A binder for this site has to cover aromatic and aliphatic side chains on helices while also accommodating the neighbouring loops, where backbone polar groups need partners in either protein or water. The target is an antitoxin Xre/MbcA/ParS-like toxin-binding domain-containing protein from Pseudomonadota, and the binder is an 88-residue minibinder. All structures and changes in binding come from a computational model that assesses predicted interfaces, and none is measured.

Target sequence: MNQPLFNTVSDDYIGFHKEGVKKVVNFLNFHNNEVSKATGQTVKSIRYDERMPRELKERLEEIGNLINLTANYFQGDLEKTTLWFNTRNPLLGDMSPKEMIAFGRYEKLRKFILNAISGIKP

Starting binder: MSKKERDEKMREEALKLLEEMMEILSKNPKFEMLYNAAEISYNAVKAAKDVKGIVRKALTKLYFQAGIYLDLPEEIRERLKKLYELVQ

Co-folded model of the target and the binder:
């Protein structure tokens, strides 16, 4: 895989680096069953305090970074970014980006977003 | 029909759809980002060696941009669908 042209630090538009990965869950408006599917954690293991499982934190950080990258592309407009994550997209099998994450399809969504924000070269 | 003829017909149809989208989008400045994406796509398709590949890349960017509008005109949705079908 080529190093992305966008190896630029994105601003933390949803604030999860400072305020914790619960900000990612809140942005997506996920219930615990959706967090469980998105991260591979059992519902019982989901917590956001100092005893949070490392894998749960890492998965939510990956998702949060993708959200921040998307927000950066939309010039920091969180209203547009929220709408985008909730809008069905025919190229995502008529799922929304939020649904893609909730059904564990993060990698397909990530590739779609990275492809979409790259330039069109003839 | 030869591949070259098929590609040129695809180019002509894609350019027509993109131009119509630009006309529709130009009527309301709220669609400026999508208008700009359609314009970039138009120029890329016009210059493309791989017409089908470039239209597919254009569709990814256009559908990405379109997803930020609650009130996207139906005329735009119809033309995006035609572009999608064109390259299946």
């Amino acid at each position: 895989m080529n190093q992305p042209l966008f190896n630029t630090v994105s601003d933390d538009y949803i604030g999860f680096h400072k305020e914790g990965v619960k900000k990612v869950v809140n942005f997506l408006n996920f219930h615990n069953n959706e967090v469980s599917k998105a991260t591979g954690q059992t519902v019982k293991s989901i917590r956001y305090d100092e005893r949070m499982p490392r894998e749960l934190k890492e998965r939510l950080e990956e998702i949060g970074n993708l959200i921040n990258l998307t927000a950066n592309y939309f010039q920091g407009d969180l209203e547009k970014t929220t709408l985008w994550f909730n809008t069905r997209n025919p190229l995502l099998g008529d799922m929304s980006p939020k649904e893609m994450i909730a059904f564990g399809r993060y990698e397909k969504l990530r590739k779609f977003i990275l492809n979409a924000i790259s330039g069109i070269k003839p | 029909m030869s591949k070259k003829e098929r590609d040129e017909k695809m180019r002509e149809e894609a350019l027509k759809l993109l131009e119509e989208m630009m006309e529709i989008l130009s009527k309301n400045p709220k669609f400026e980002m999508l208008y700009n994406a359609a314009e970039i796509s138009y120029n890329a398709v016009k210059a493309a060696k791989d017409v089908k590949g470039i239209v597919r890349k254009a569709l990814t960017k256009l559908y990405f941009q379109a997803g930020i509008y609650l009130d996207l005109p139906e005329e735009i949705r119809e033309r995006l669908k035609k572009l999608y079908e064109l390259v299946q």

The binder meets the target mainly through its third helix. Each trial makes a swap in the incumbent, the best design so far, and is compared with it.

Trial 1, G67A in the binder's third helix, is predicted to be deleterious. Alanine keeps glycine's backbone hydrogen bond to target Thr87 and adds packing against Trp84 and Thr87. Elsewhere, binder Ile54, Thr60 and Phe64 lose touch with target Ile120, Asn115 and Phe112, respectively. Even a methyl group may be enough to shift the helix at this close approach.

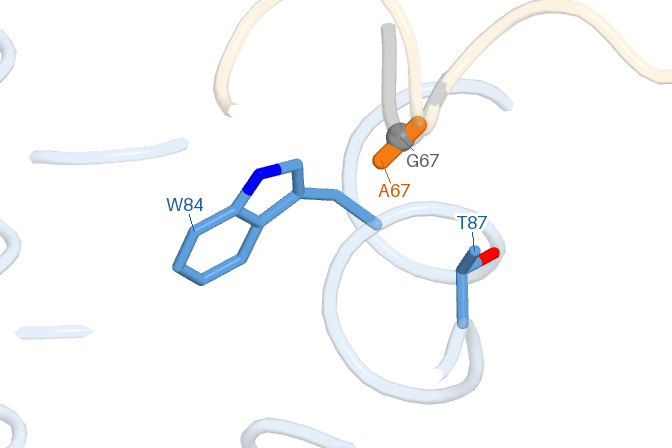
G67A beside target Trp84 and Thr87, with the old side chain gray, the new one orange and target residues blue. Only one of the repeated predictions is pictured each time, with dashes for its possible hydrogen bonds; the description keeps to bonds found in a majority of the models.

Trial 2 makes T60L in the same helix, and predicted binding is much weaker. Leucine retains threonine's contacts with target Phe112, Asn115 and Ala116 and also reaches Leu91. However, binder Lys61 loses its hydrogen bond to the target's Ser118 backbone, Ile54 leaves Ile120, and Phe64 leaves Thr70. Leucine seems to fit only at its neighbours' expense.

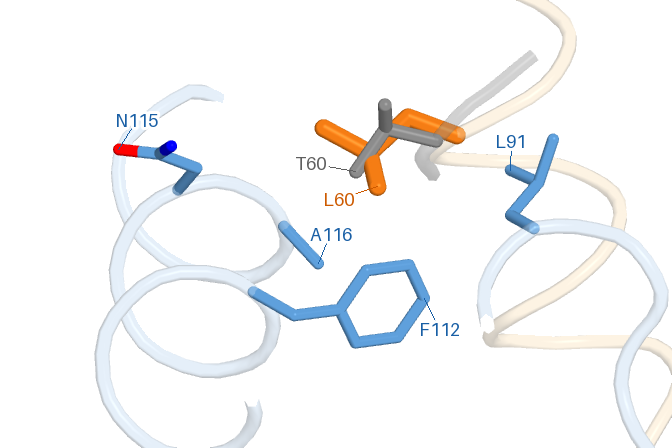
T60L with target Leu91, Phe112, Asn115 and Ala116.

With T60I in trial 3, the modelled interface improves. Isoleucine touches the same target residues as leucine, including Leu91, without the losses elsewhere. Like threonine, it branches at the beta carbon, so it plausibly preserves the original fit while offering more nonpolar surface. This design becomes the incumbent.

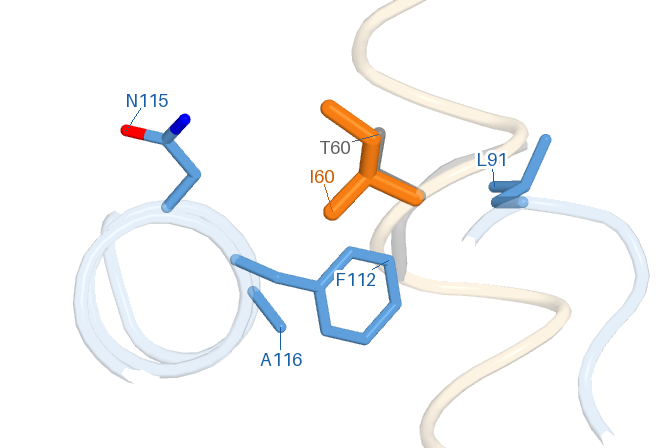
T60I with target Leu91, Phe112, Asn115 and Ala116.

V45I, in trial 4, is predicted to be neutral. Neither valine nor isoleucine at this position in the binder's second helix makes a lasting target contact, and the incumbent stands.

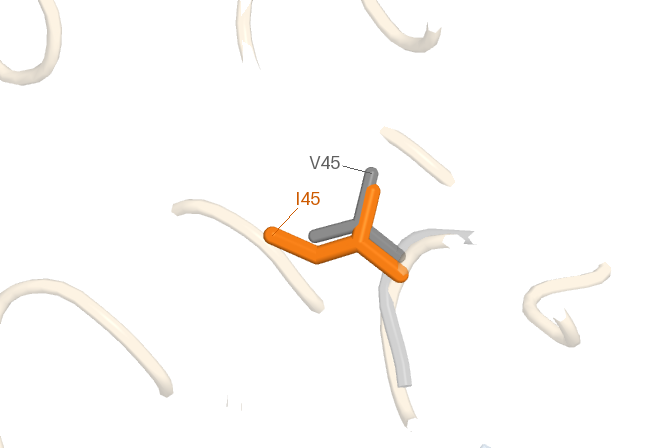
V45I, with no target residue near enough to draw.

Trial 5 introduces Y63E in the third helix and is expected to hurt. Glutamate still lies against target Pro90 and Leu91, but binder Ile60 loses its contact with Leu91. A carboxylate is probably a poorer cover for this nonpolar loop than an aromatic ring.

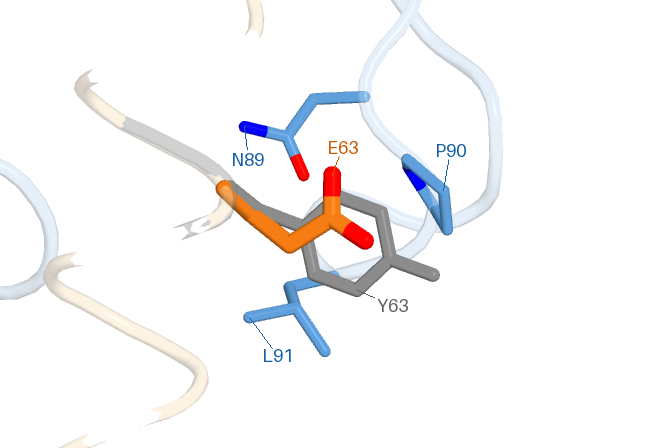
Y63E with target Asn89, Pro90 and Leu91.

In trial 6, I40E in the second helix is predicted to bind better. Isoleucine only grazes target Ile120, whereas glutamate packs against it and hydrogen-bonds to its backbone. The likely benefit is a polar partner for the main chain of the target's C-terminal tail. Glu40 joins Ile60 in the incumbent.

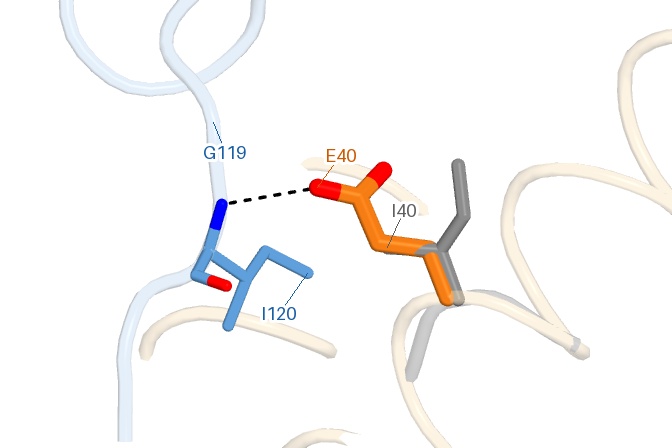
I40E with target Gly119 and Ile120.

Trial 7, G53K in the third helix, leaves predicted binding about the same. Lysine, like the glycine it replaces, finds no persistent partner on the target, and the swap is not kept.

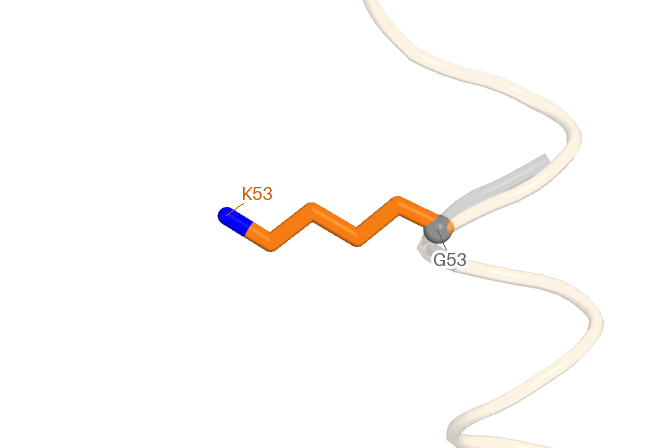
G53K, with no target residue near enough to draw.

Trial 8 applies G67A to the present incumbent, and the modelled interface deteriorates. Alanine keeps the backbone bond to target Thr87 and packs against that residue. Binder Phe64 gains target Ile113 but loses Thr70, and Lys61 loses its hydrogen bond to Tyr73. The losses differ from those in trial 1, but both results suggest that a side chain here unsettles the helix's placement.

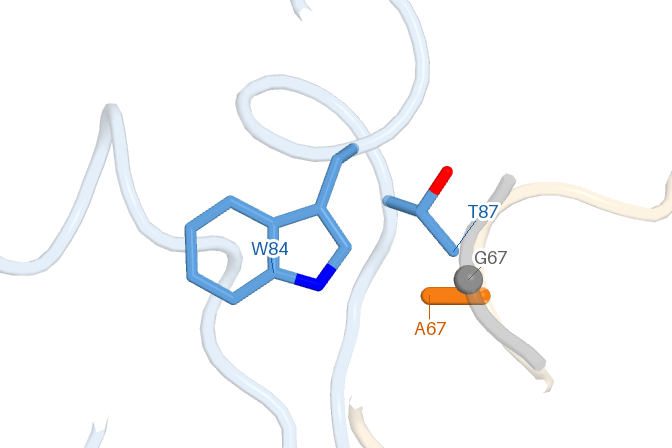
G67A with target Trp84 and Thr87.

Q65N, in the third helix, is expected to help in trial 9. The shorter amide keeps glutamine's hydrogen bond to target Tyr73 and now packs against it too. Binder Met33 gains contact with target Phe74, Ile54 with Ile120, and Phe64 with Ile113, although Lys61 gives up its bond to Tyr73. Shortening the side chain may let the surfaces settle closer together. Asn65 is carried forward.

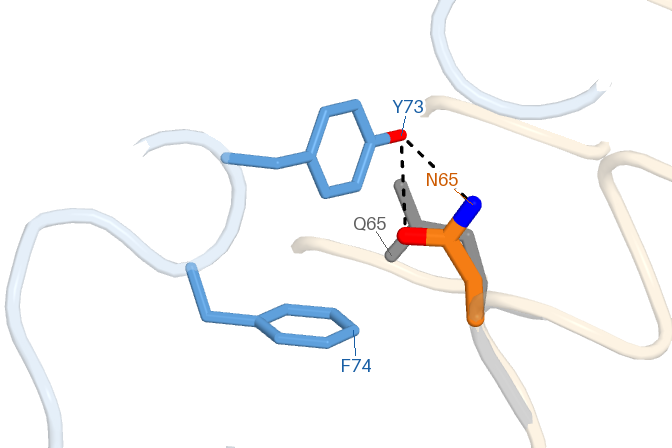
Q65N with target Tyr73 and Phe74.

Trial 10 makes K57R in the third helix, with no clear change in predicted binding. Lysine only brushes target Ile120. Arginine packs against Asn115 and Ile120 and hydrogen-bonds to the backbones of Asn115, Ser118 and Gly119. These contacts do not explain the lack of gain, and Lys57 stays.

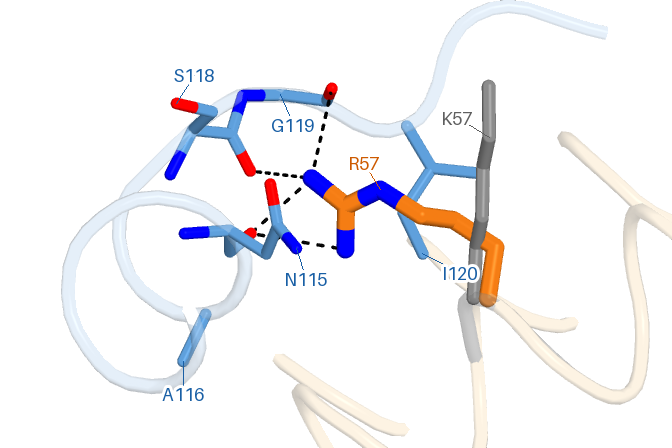
K57R with target Asn115, Ala116, Ser118, Gly119 and Ile120.

In trial 11, I60W is predicted to bind worse. Tryptophan retains target Phe112 and Asn115 but loses Leu91 and Ala116, and a new backbone hydrogen bond between binder Tyr63 and target Asn89 does not compensate. Taken with the leucine result, this suggests that shape matters more here than hydrophobic bulk.

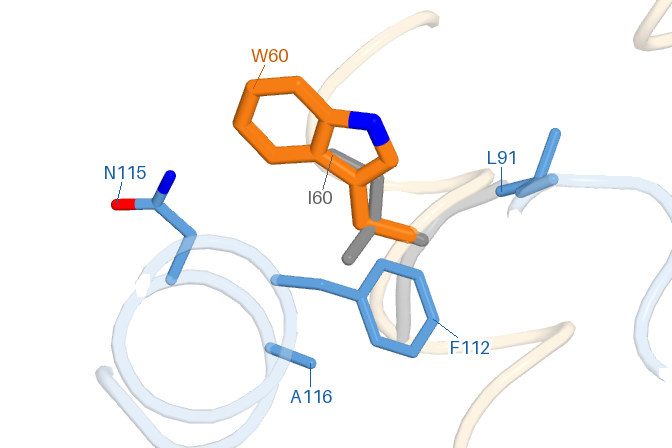
I60W with target Leu91, Phe112, Asn115 and Ala116.

Trial 12, I54F in the third helix, is predicted to be neutral. Phenylalanine keeps isoleucine's packing on target Ile120 and Pro122 and adds Lys121. The tail appears to accept either nonpolar shape, and the incumbent is unchanged.

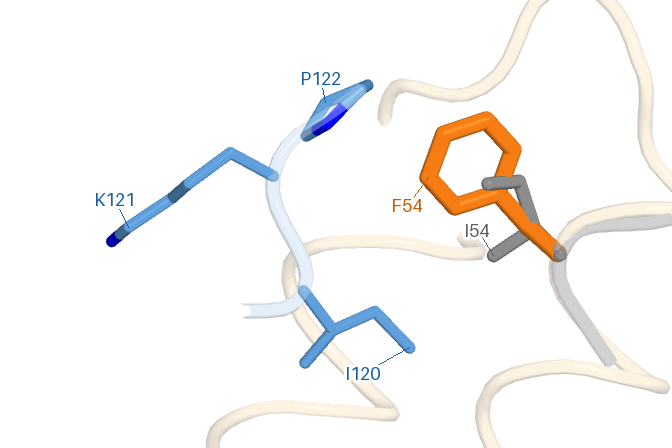
I54F with target Ile120, Lys121 and Pro122.

F64Y in trial 13 makes little difference to the modelled interface. Binder Phe64 sits among target Thr70, Tyr73, Phe74, Trp84, Phe112, Ile113, Ala116 and Ile117, with a backbone hydrogen bond to Trp84. Tyrosine preserves all of this except the Ile113 contact and adds a hydrogen bond to Thr70. That bond may merely repay the cost of burying a hydroxyl. Phe64 is retained.

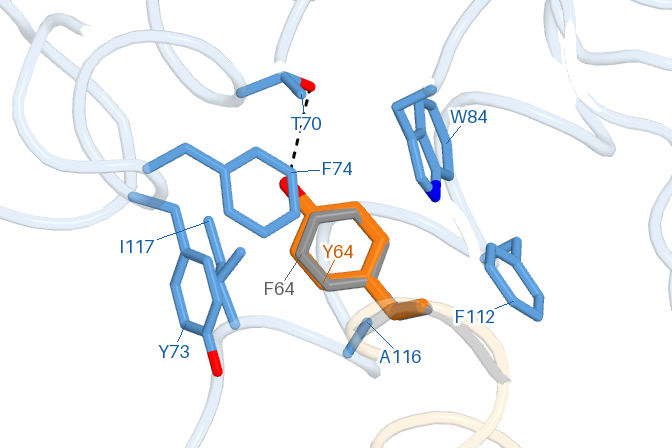
F64Y with target Thr70, Tyr73, Phe74, Trp84, Phe112, Ala116 and Ile117.

Trial 14, N65K, is predicted to be strongly deleterious. Lysine still hydrogen-bonds to and packs against target Tyr73, but binder Met33 loses Tyr73 and Ile54 loses Ile120. These changes only partly account for so large a drop. Since asparagine also outperforms glutamine, length is a plausible cause, perhaps compounded by charge.

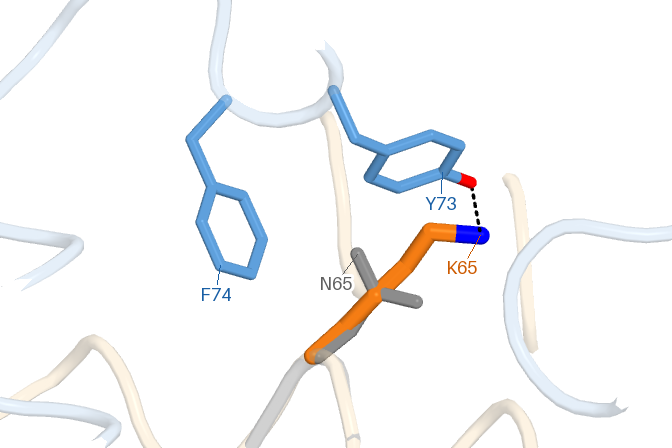
N65K with target Tyr73 and Phe74.

With A48I in trial 15, predicted binding is essentially unchanged. In the loop after the binder's second helix, isoleucine turns a marginal contact with target Pro122 into packing. Binder Ala47 and Ile54 lose Pro122, while Ile54 gains Lys121 and Lys57 hydrogen-bonds to the backbones of Lys121 and Pro122. The tail seems simply to exchange partners, and the swap is dropped.

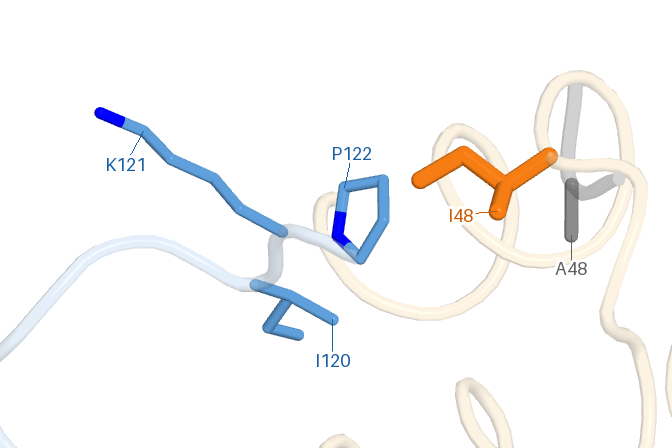
A48I with target Ile120, Lys121 and Pro122.

Trial 16, A47Q in the second helix, is expected neither to help nor to hurt. Glutamine rests against target Pro122 as alanine does, and its amide adds no hydrogen bond to the target. Ala47 remains.

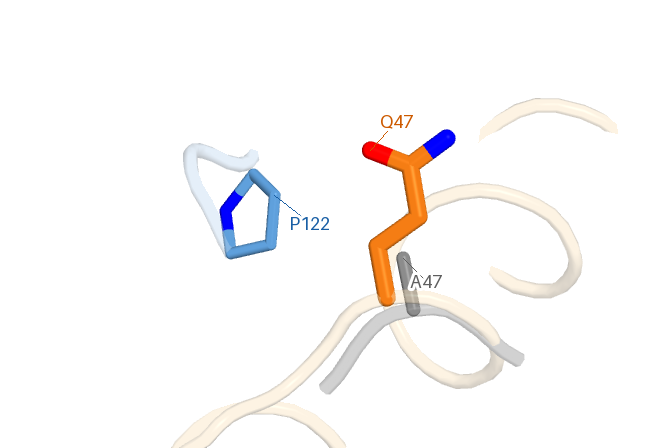
A47Q with target Pro122.

In trial 17, F64D makes predicted binding far weaker. The model cannot place this variant on the target with confidence, so no new contacts can be assigned. Aspartate removes the ring that both phenylalanine and tyrosine supply and would put a charge in a largely nonpolar pocket, which probably costs the binder its anchor.

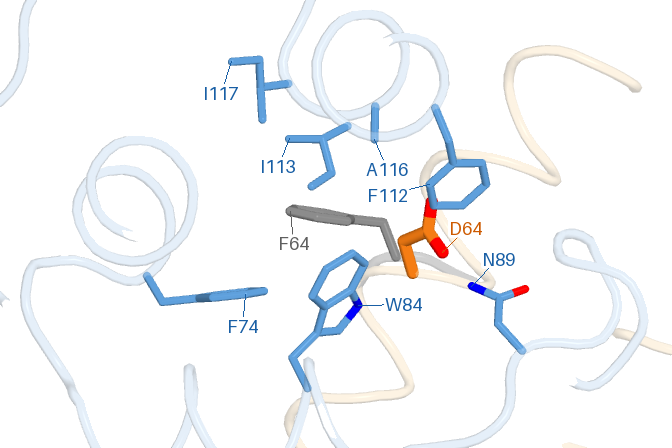
F64D laid onto the incumbent's pose, with target Phe74, Trp84, Asn89, Phe112, Ile113, Ala116 and Ile117.

The best design overall is that of trial 9, carrying T60I, I40E and Q65N. It is predicted to bind far better than the starting binder, and its interface is modelled with confidence.

Final binder: MSKKERDEKMREEALKLLEEMMEILSKNPKFEMLYNAAEESYNAVKAAKDVKGIVRKALIKLYFNAGIYLDLPEEIRERLKKLYELVQ

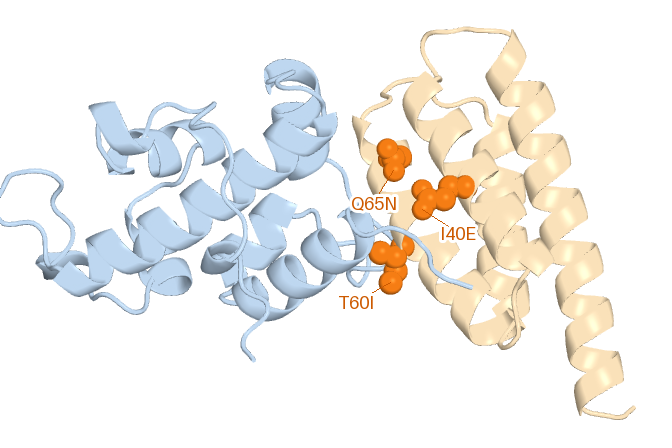
The final complex, with the target pale blue, the binder pale orange and side chains that differ from the start as orange spheres.

For this target, the predictions favor an aromatic anchor at binder position 64, either phenylalanine or tyrosine, in the pocket around target Tyr73, Phe74, Trp84 and Phe112. Around it they favor beta-branched isoleucine at 60 against Leu91 and Ala116, tyrosine at 63 over Pro90 and Leu91, a short amide at 65 beside Tyr73, and glycine at 67 next to Thr87. Glutamate at 40 suits the backbone of target Ile120, and either nonpolar residue tried at 54 serves against the tail. Binder Met33, Ala44, Lys61, Ile68, Leu70 and Tyr84 also contact the target but are not varied.

The predictions argue against acidic residues at binder positions 63 and 64, lysine at 65, leucine or tryptophan at 60, and even a methyl group at 67. Larger side chains at 47, 48, 54 and 57 bring no clear predicted gain, even when they add contacts to the target's tail, so a new contact is best judged together with its effect on the rest of the interface.